# Editing a minibinder against a DUF1993 domain-containing protein from Hyphomonas

Target sequence: MNLHDLVVVAPKQMLLALAGQLDKAVAWGKENGVSADELLQKRLAPDMFPLLMQVKFISLQARETVWRLRGDEVVMWESGDTMDEMKALIARTVSMLDEVKPEDFDGAEDRVLSVTLPNAMMFELEGADFVRDWAIPQFHFHAVTAYAILRNAGVDLGKADYVPHMLPHLRPVTTA

Starting binder: SDDDDDEEADRLFRELDRTLNELVRQGKGEIVLKIYNFIRFIDRISTKELRELVEYLKRIRDA

Folding the sequences together gives this model.
């Protein structure tokens, strides 16, 4: 499995899954008197980030991972606070991922990257370690958190909504 | 109360969002990157800390 599978193909599948979860959440909210704005403000704990920020973290993590592995110096923060804007952010992120080719990551596994922090600190690591230790865990942390916020709110989600891309692999067991 | 803290936090998260965008548009993206890396990594912030962060970022925006 190459870097493109890990940082493009897999995050794209999860972003499409997230869009589906948000659609179910909006539909559930209409039936239950919970506005899209209220959904976006929900949090699992008083010191955790709300759904709105989780969607942004998921999307920006996917984009930043590609930029860092390509050696791009890009900084962006896309503002927005409506469900339509969150869906549009997801769609733009998927469109960006569709433009990324496996060859864009040639040499990236061994390239030394830095993730700067406040207080004059940084994480310094090679591209392969960045993917394994930072990019994958961070993306999935926020993807799971978004799912959990919605599930805790009462939205009728299950694992088929989290990994719908497993369904095409479903086969009957062959007994001889 | 918990309800008052939640309403303040909701407002502050939206204000954080707008302030980060404004800083990028001003070409002050280096601080945005550091903050983004930190808050995303932590995913933990009290209402008091969030207020202080937003106030700090607004001072940088307005400087």
């Amino acid at each position: 499995m190459n870097l493109h599978d890990l940082v493009v193909v897999a995050p794209k599948q999860m972003l499409l899954a997230l869009a589906g979860q948000l659609d179910k959440a909006v539909a559930w909210g209409k039936e239950n008197g919970v506005s899209a704005d209220e959904l976006l403000q929900k949090r699992l704990a008083p010191d955790m980030f709300p759904l709105l920020m989780q969607v942004k973290f998921i999307s920006l993590q996917a984009r930043e991972t590609v930029w860092r592995l390509r050696g791009d110096e890009v900084v962006m923060w896309e503002s927005g606070d409506t469900m339509d804007e969150m869906k549009a952010l997801i769609a733009r992120t998927v469109s960006m991922l569709d433009e990324v080719k496996p060859e864009d990551f040639d040499g990236a596994e061994d390239r030394v990257l830095s993730v700067t922090l406040p207080n004059a600190m940084m994480f310094e690591l090679e591209g392969a370690d960045f993917v394994r230790d930072w990019a994958i865990p961070q993306f999935h942390f926020h993807a799971v958190t978004a799912y959990a916020i919605l599930r805790n709110a009462g939205v009728d989600l299950g694992k088929a909504d989290y990994v719908p891309h497993m369904l095409p692999h479903l086969r009957p067991v062959t007994t001889a | 109360s918990d309800d008052d803290d939640d309403e303040e936090a909701d407002r502050l998260f939206r204000e954080l969002d707008r302030t980060l965008n404004e800083l990028v548009r001003q070409g002050k993206g280096e601080i945005v990157l550091k903050i983004y890396n930190f808050i995303r990594f932590i995913d933990r912030i009290s209402t008091k800390e969030l207020r202080e962060l937003v106030e700090y970022l607004k001072r940088i925006r307005d400087a």

All structures and effects on binding were computed with a model rather than measured.

## 1. R40E/F41P

When R40E/F41P was introduced, the predicted complex was far weaker than with the starting design, the initial reference. No reliable pose emerged. In the binder's second helix, Arg40 had formed a salt bridge with target Glu64, and Phe41 had rested against target Phe123 and Trp134. Glutamate could repel Glu64, while proline could distort the helix.

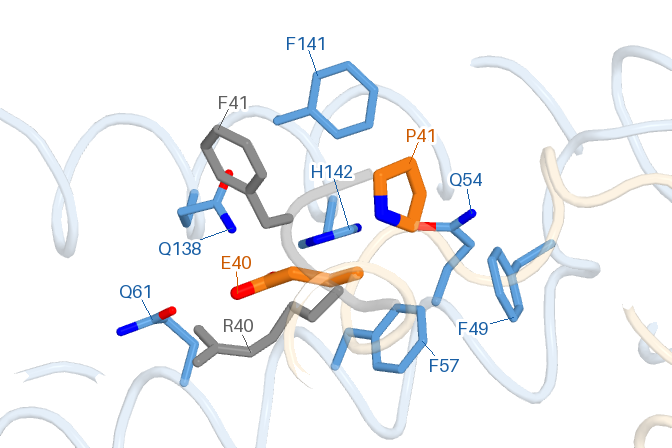
R40E/F41P overlaid on the reference pose near target Phe57, Gln61 and Gln138, with old side chains gray, new ones orange and target residues blue. These views use one predicted model apiece and draw its polar contacts as dashes; the text follows the consensus of the predictions, so the two can differ.

## 2. A9V/D10N

Given A9V/D10N, the model expected essentially unaltered binding. In the binder's first helix, Val9 reached target Arg43 more fully than alanine had, and Asn10 added a hydrogen bond to its existing contact with target Gln41. These additions apparently mattered little, and the reference stood.

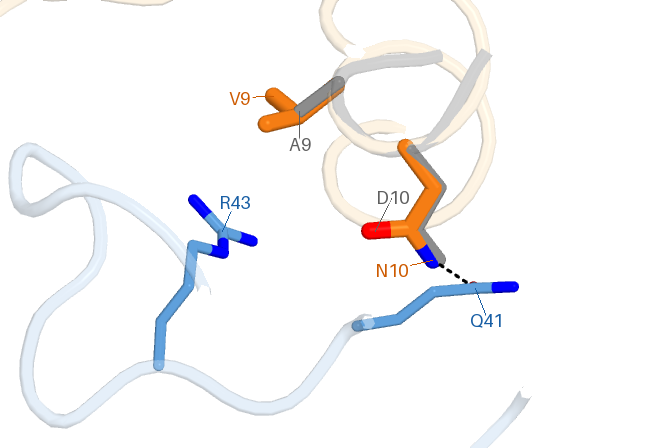
A9V/D10N beside target Gln41 and Arg43.

## 3. R40E/R44M

Comparing R40E/R44M with the reference gave the reference a large predicted advantage, and the mutant could not be placed reliably. Binder Arg40 and the loop residue Arg44 had paired with target Glu64 and Asp47, respectively. Neither replacement could supply a positive charge, and the recurrence of R40E suggested that an acid was unwelcome there.

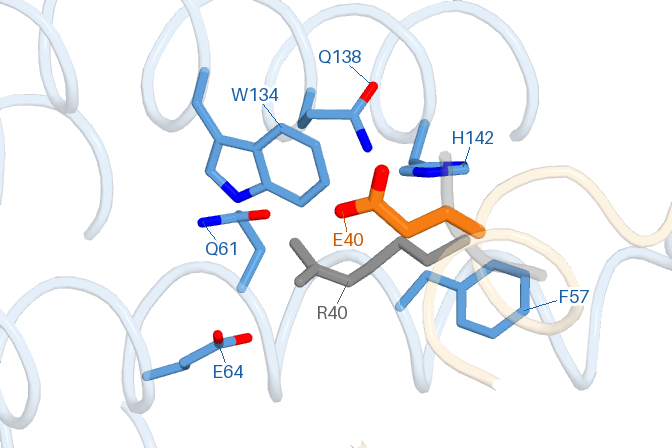
R40E overlaid on the reference pose near target Phe57, Gln61 and Glu64.

## 4. F13M/I39E

With F13M/I39E, the binder likely ranked far below the reference, and its pose was uncertain. Binder Phe13 had lain against target Arg43, Phe49 and Pro50, while binder Ile39 met Phe49 and Phe57. Losing a ring and putting a charge into this hydrophobic patch could each have been costly.

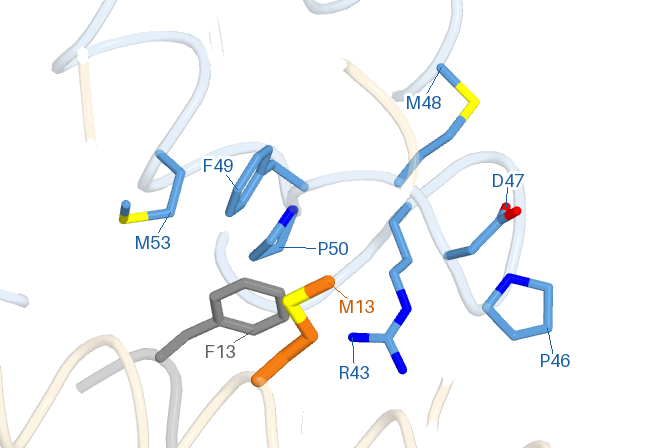
F13M near target Arg43, Phe49 and Pro50.

## 5. R44E/S46N

The R44E/S46N mutant underperformed the reference in predicted binding. In the binder's loop, Glu44 only grazed target Asp47, with which arginine had made a salt bridge, and Asn46 remained as peripheral as serine. Charge reversal beside an acid was the likelier cause.

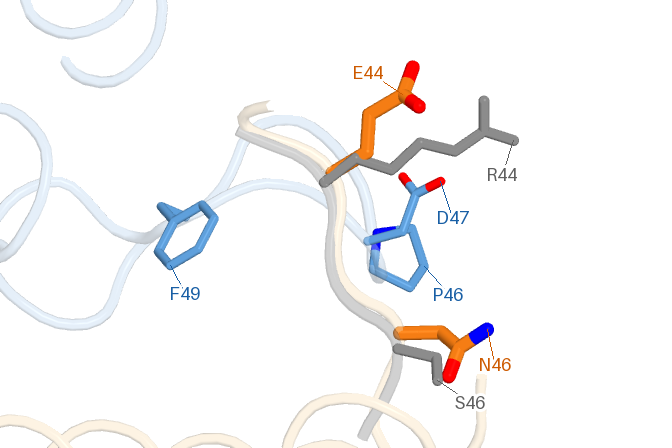
R44E/S46N near target Pro46, Asp47 and Phe49.

## 6. V24F/R44W

Introducing V24F/R44W made the modelled complex weaker. Binder Phe24 reached target Met76, whereas valine had only brushed the neighboring residues. Binder Trp44 still lay against target Asp47 but could not pair with its charge. The extra hydrophobic contact perhaps failed to repay that loss, although either bulky ring might have fitted poorly.

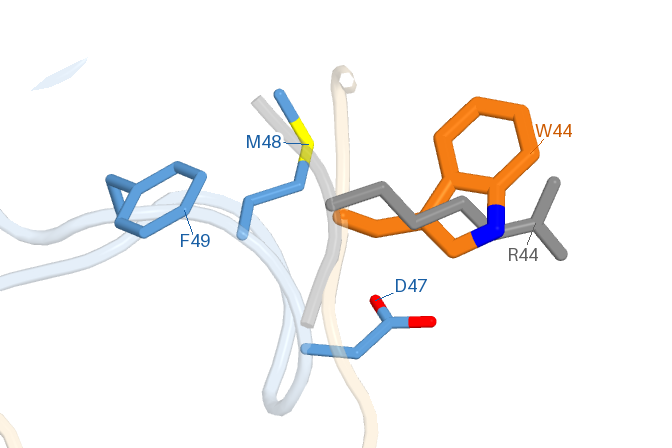
R44W beside target Asp47, Met48 and Phe49.

## 7. V24I/F41N

For V24I/F41N, the model expected diminished binding. Binder Ile24 made fuller contact with target Trp77, but Asn41 lost target Phe123 while retaining Trp134. A small polar amide probably covered this aromatic surface less well than phenylalanine, though the two edits were not separated.

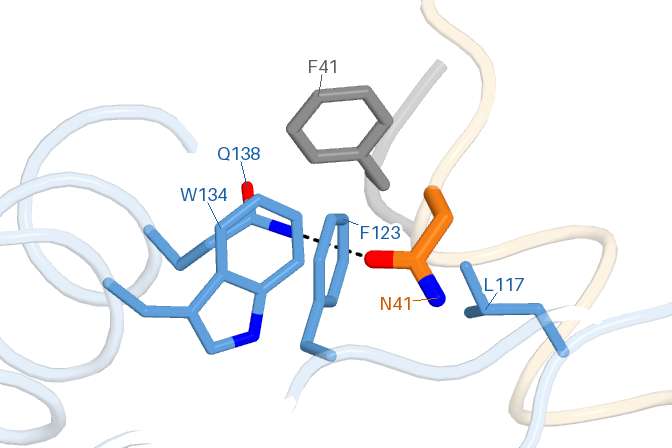
F41N near target Leu117, Phe123 and Trp134.

## 8. R14I/I45L

Between R14I/I45L and the reference, predicted binding strongly favored the reference. The mutant had no dependable pose. Binder Arg14 had bridged to target Asp37 and Asp81, which isoleucine could not do. Binder Ile45 had touched target Phe49 and shared a backbone hydrogen bond with Asp47, so leucine's different branching might also have unsettled the loop.

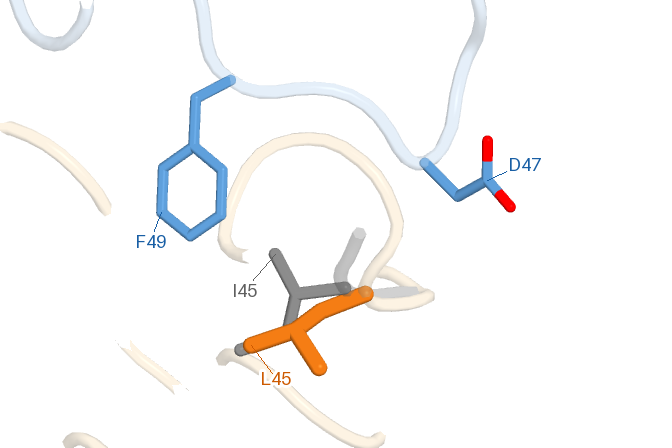
I45L overlaid on the reference pose beside target Asp47 and Phe49.

## 9. R40L/R44K

With R40L/R44K, the binder was predicted to rank alongside the reference, which was retained. Binder Leu40 gave up arginine's bonds to target Gln61 and Glu64 but kept Phe57 and reached Gln138 and His142. Binder Lys44 stayed against target Asp47, positively charged though without a salt bridge. Position 40 thus seemed to tolerate hydrophobic packing in place of charge pairing.

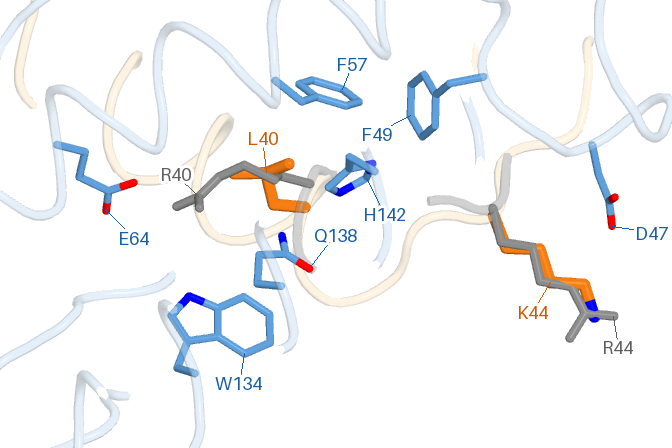
R40L/R44K among target Asp47, Phe57, Gln138 and His142.

## 10. Y36D/F38R

Predicted binding of the Y36D/F38R mutant fell short of the reference. Binder Tyr36 had packed against target Leu60 and Trp77 within a network of hydrogen bonds. Aspartate kept only the Leu60 contact and brought a like charge near target Glu64. Since binder Arg38 still met target Pro118, as phenylalanine had, Y36D looked the more damaging edit.

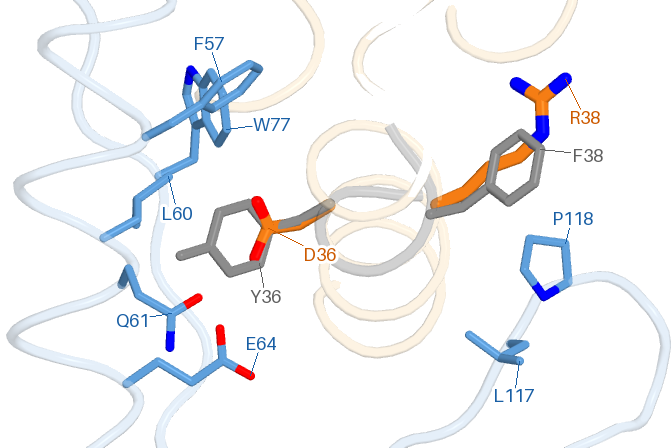
Y36D/F38R near target Leu60, Glu64, Trp77 and Pro118.

## 11. D10T/L33E

When D10T/L33E was introduced, the predicted complex was tighter, and this mutant became the reference. Binder Leu33 had scarcely reached target Arg68, but Glu33 formed a salt bridge with it and also touched Met76. Binder Thr10 preserved the contact with target Gln41. The new charge pair plausibly explained the gain, although threonine may have contributed. Binder Arg18 lost its bridge to target Asp81, which therefore seemed dispensable.

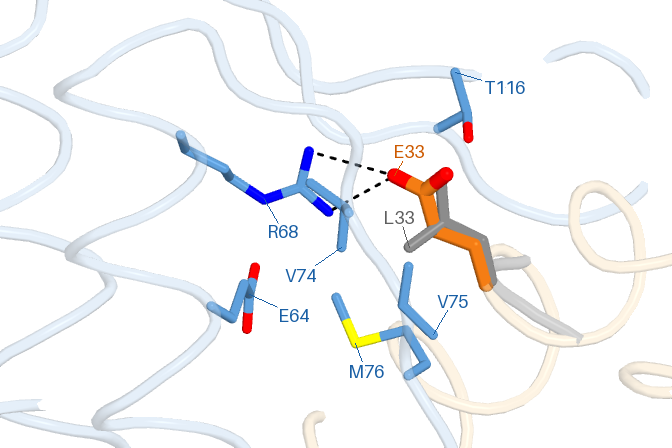
L33E near target Arg68, Val74 and Met76.

## 12. D43F/S46R

Given D43F/S46R, the model expected greatly diminished binding. In the binder's loop, Asp43 had hydrogen-bonded to target Gln54 beside Phe141 and His142. Phenylalanine added contact with target Gln138 but forfeited that bond, while binder Arg46 remained marginal. The site may have needed a small polar group more than additional bulk.

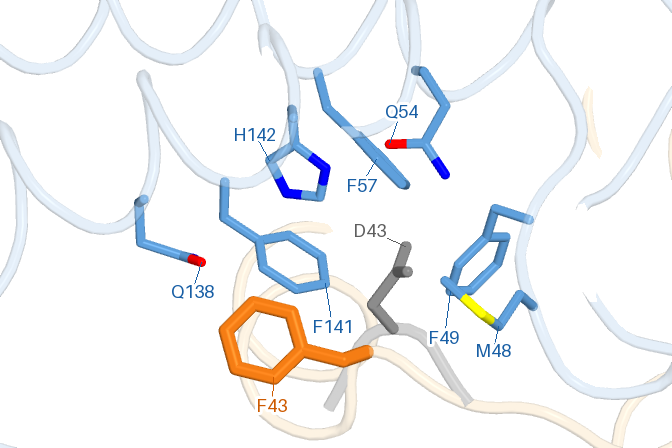
D43F among target Gln54, Gln138, Phe141 and His142.

## 13. K34Q/F38L

K34Q/F38L against the reference was a predicted tie, and neither edit was kept. Binder Gln34 lay along target Thr116, Leu117 and Pro118 just as lysine had, and Leu38 preserved the Pro118 contact. This target strand apparently required neither the charge nor the ring.

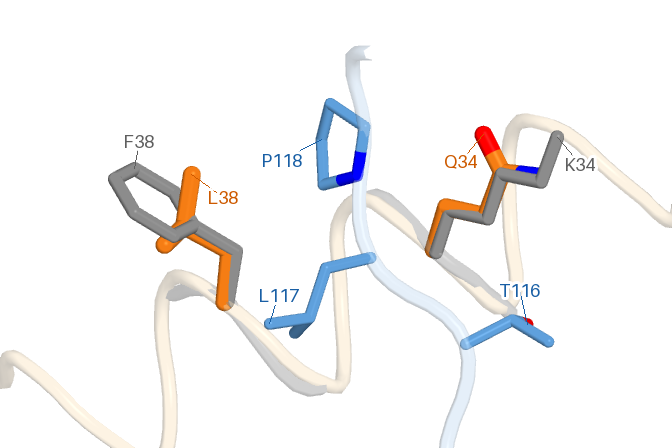
K34Q/F38L along target Thr116, Leu117 and Pro118.

## 14. E7A/E30K

With E7A/E30K, the binder likely ranked level with the reference, which again stood. Neither helical position touched the target consistently before or after editing, which probably explained why removing one charge and reversing another did so little.

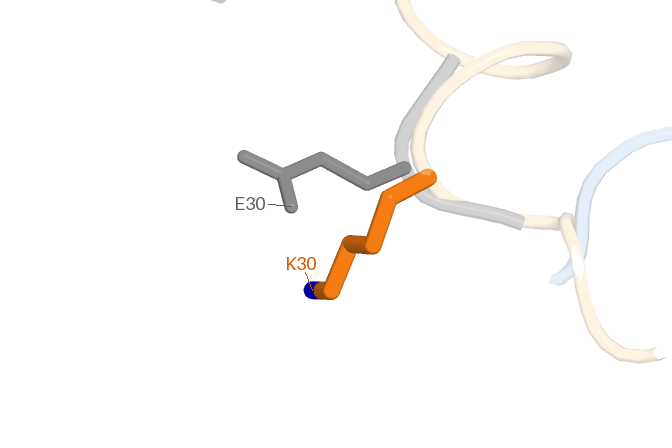
E30K, with no target residue close enough to be drawn.

## 15. I35N/N37Q

The I35N/N37Q mutant greatly underperformed the reference in predicted binding. Binder Asn37 had hydrogen-bonded to the backbone of target Thr116. The longer glutamine bonded to target Glu64 instead, suggesting that reach mattered. Binder position 35 hardly touched the target in either form, but a polar residue there might have disturbed the binder's own packing.

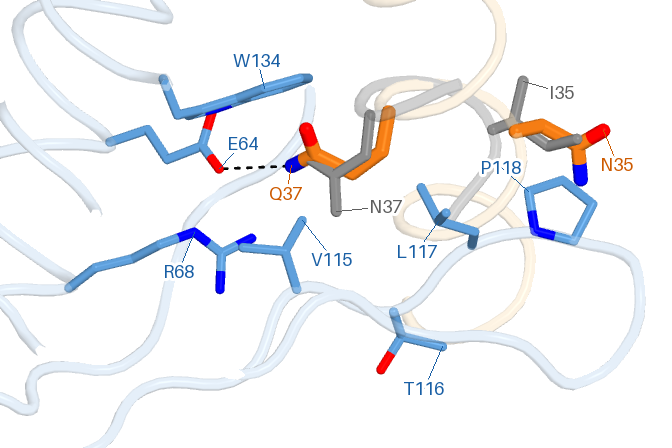
I35N/N37Q near target Glu64, Val115, Thr116 and Pro118.

## 16. V24I/K34Q

Introducing V24I/K34Q made the modelled complex tighter, and both edits were kept. Binder Ile24 settled against target Met76 and Glu78, where valine had merely grazed Trp77, while Gln34 retained lysine's contacts. Binder Tyr36 and Arg40 gained packing, although Asp17 lost its hydrogen bonds to target Trp77. Added hydrophobic contact was a plausible cause, but each edit had appeared earlier with a different partner and no gain, so neither earned sole credit.

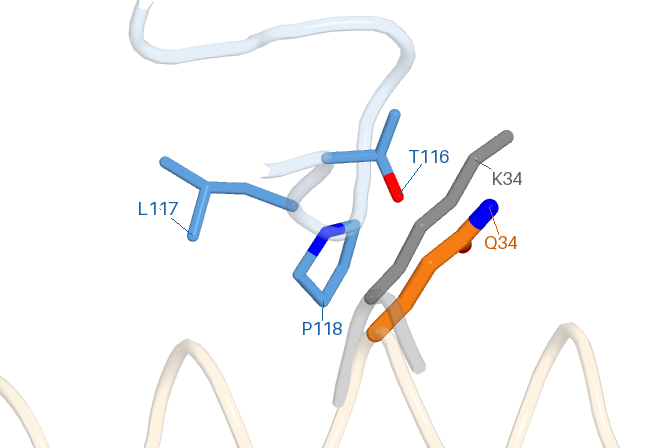
K34Q beside target Thr116, Leu117 and Pro118.

## What the predictions favor

The best design combined D10T, V24I, L33E and K34Q. It had a confidently modelled interface and far better predicted binding than the starting design.

Final binder: SDDDDDEEATRLFRELDRTLNELIRQGKGEIVEQIYNFIRFIDRISTKELRELVEYLKRIRDA

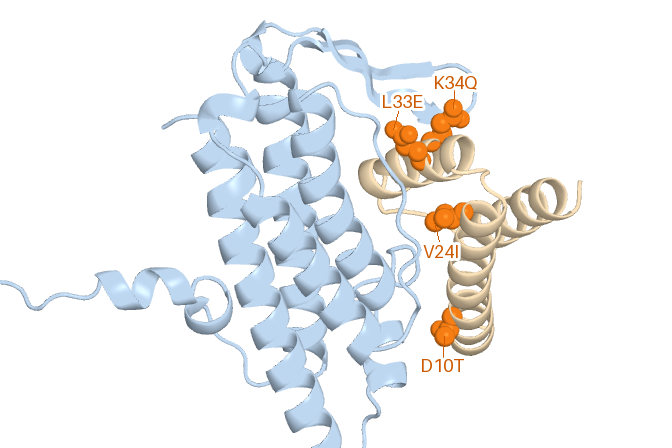
The final complex, with the target pale blue, the binder pale orange and side chains that differ from the start as orange spheres.

Because edits came in pairs, preferences at single positions remain inferences. The predictions favor a hydrophobic center, with binder Phe13 and Ile39 on target Phe49, Tyr36 on Leu60, and Phe41 on Phe123 and Trp134. Isoleucine appears suitable at binder position 24 and worth retaining at 35 and 45.

Around this center, they favor complementary charges: binder Arg14 near target Asp37, Glu33 at Arg68, and arginine or lysine at 44 beside Asp47. Binder position 40 appears to accept arginine or leucine. Short polar side chains seem best at binder Asn37 and Asp43, which hydrogen-bond to the target's Thr116 backbone and Gln54, respectively. Binder positions 7, 9, 10, 30, 34 and 38 allow some variation.

The predictions argue against acids at binder positions 36, 39, 40 and 44, proline or a small polar residue at 41, and larger side chains that displace the hydrogen bonds at 37 and 43.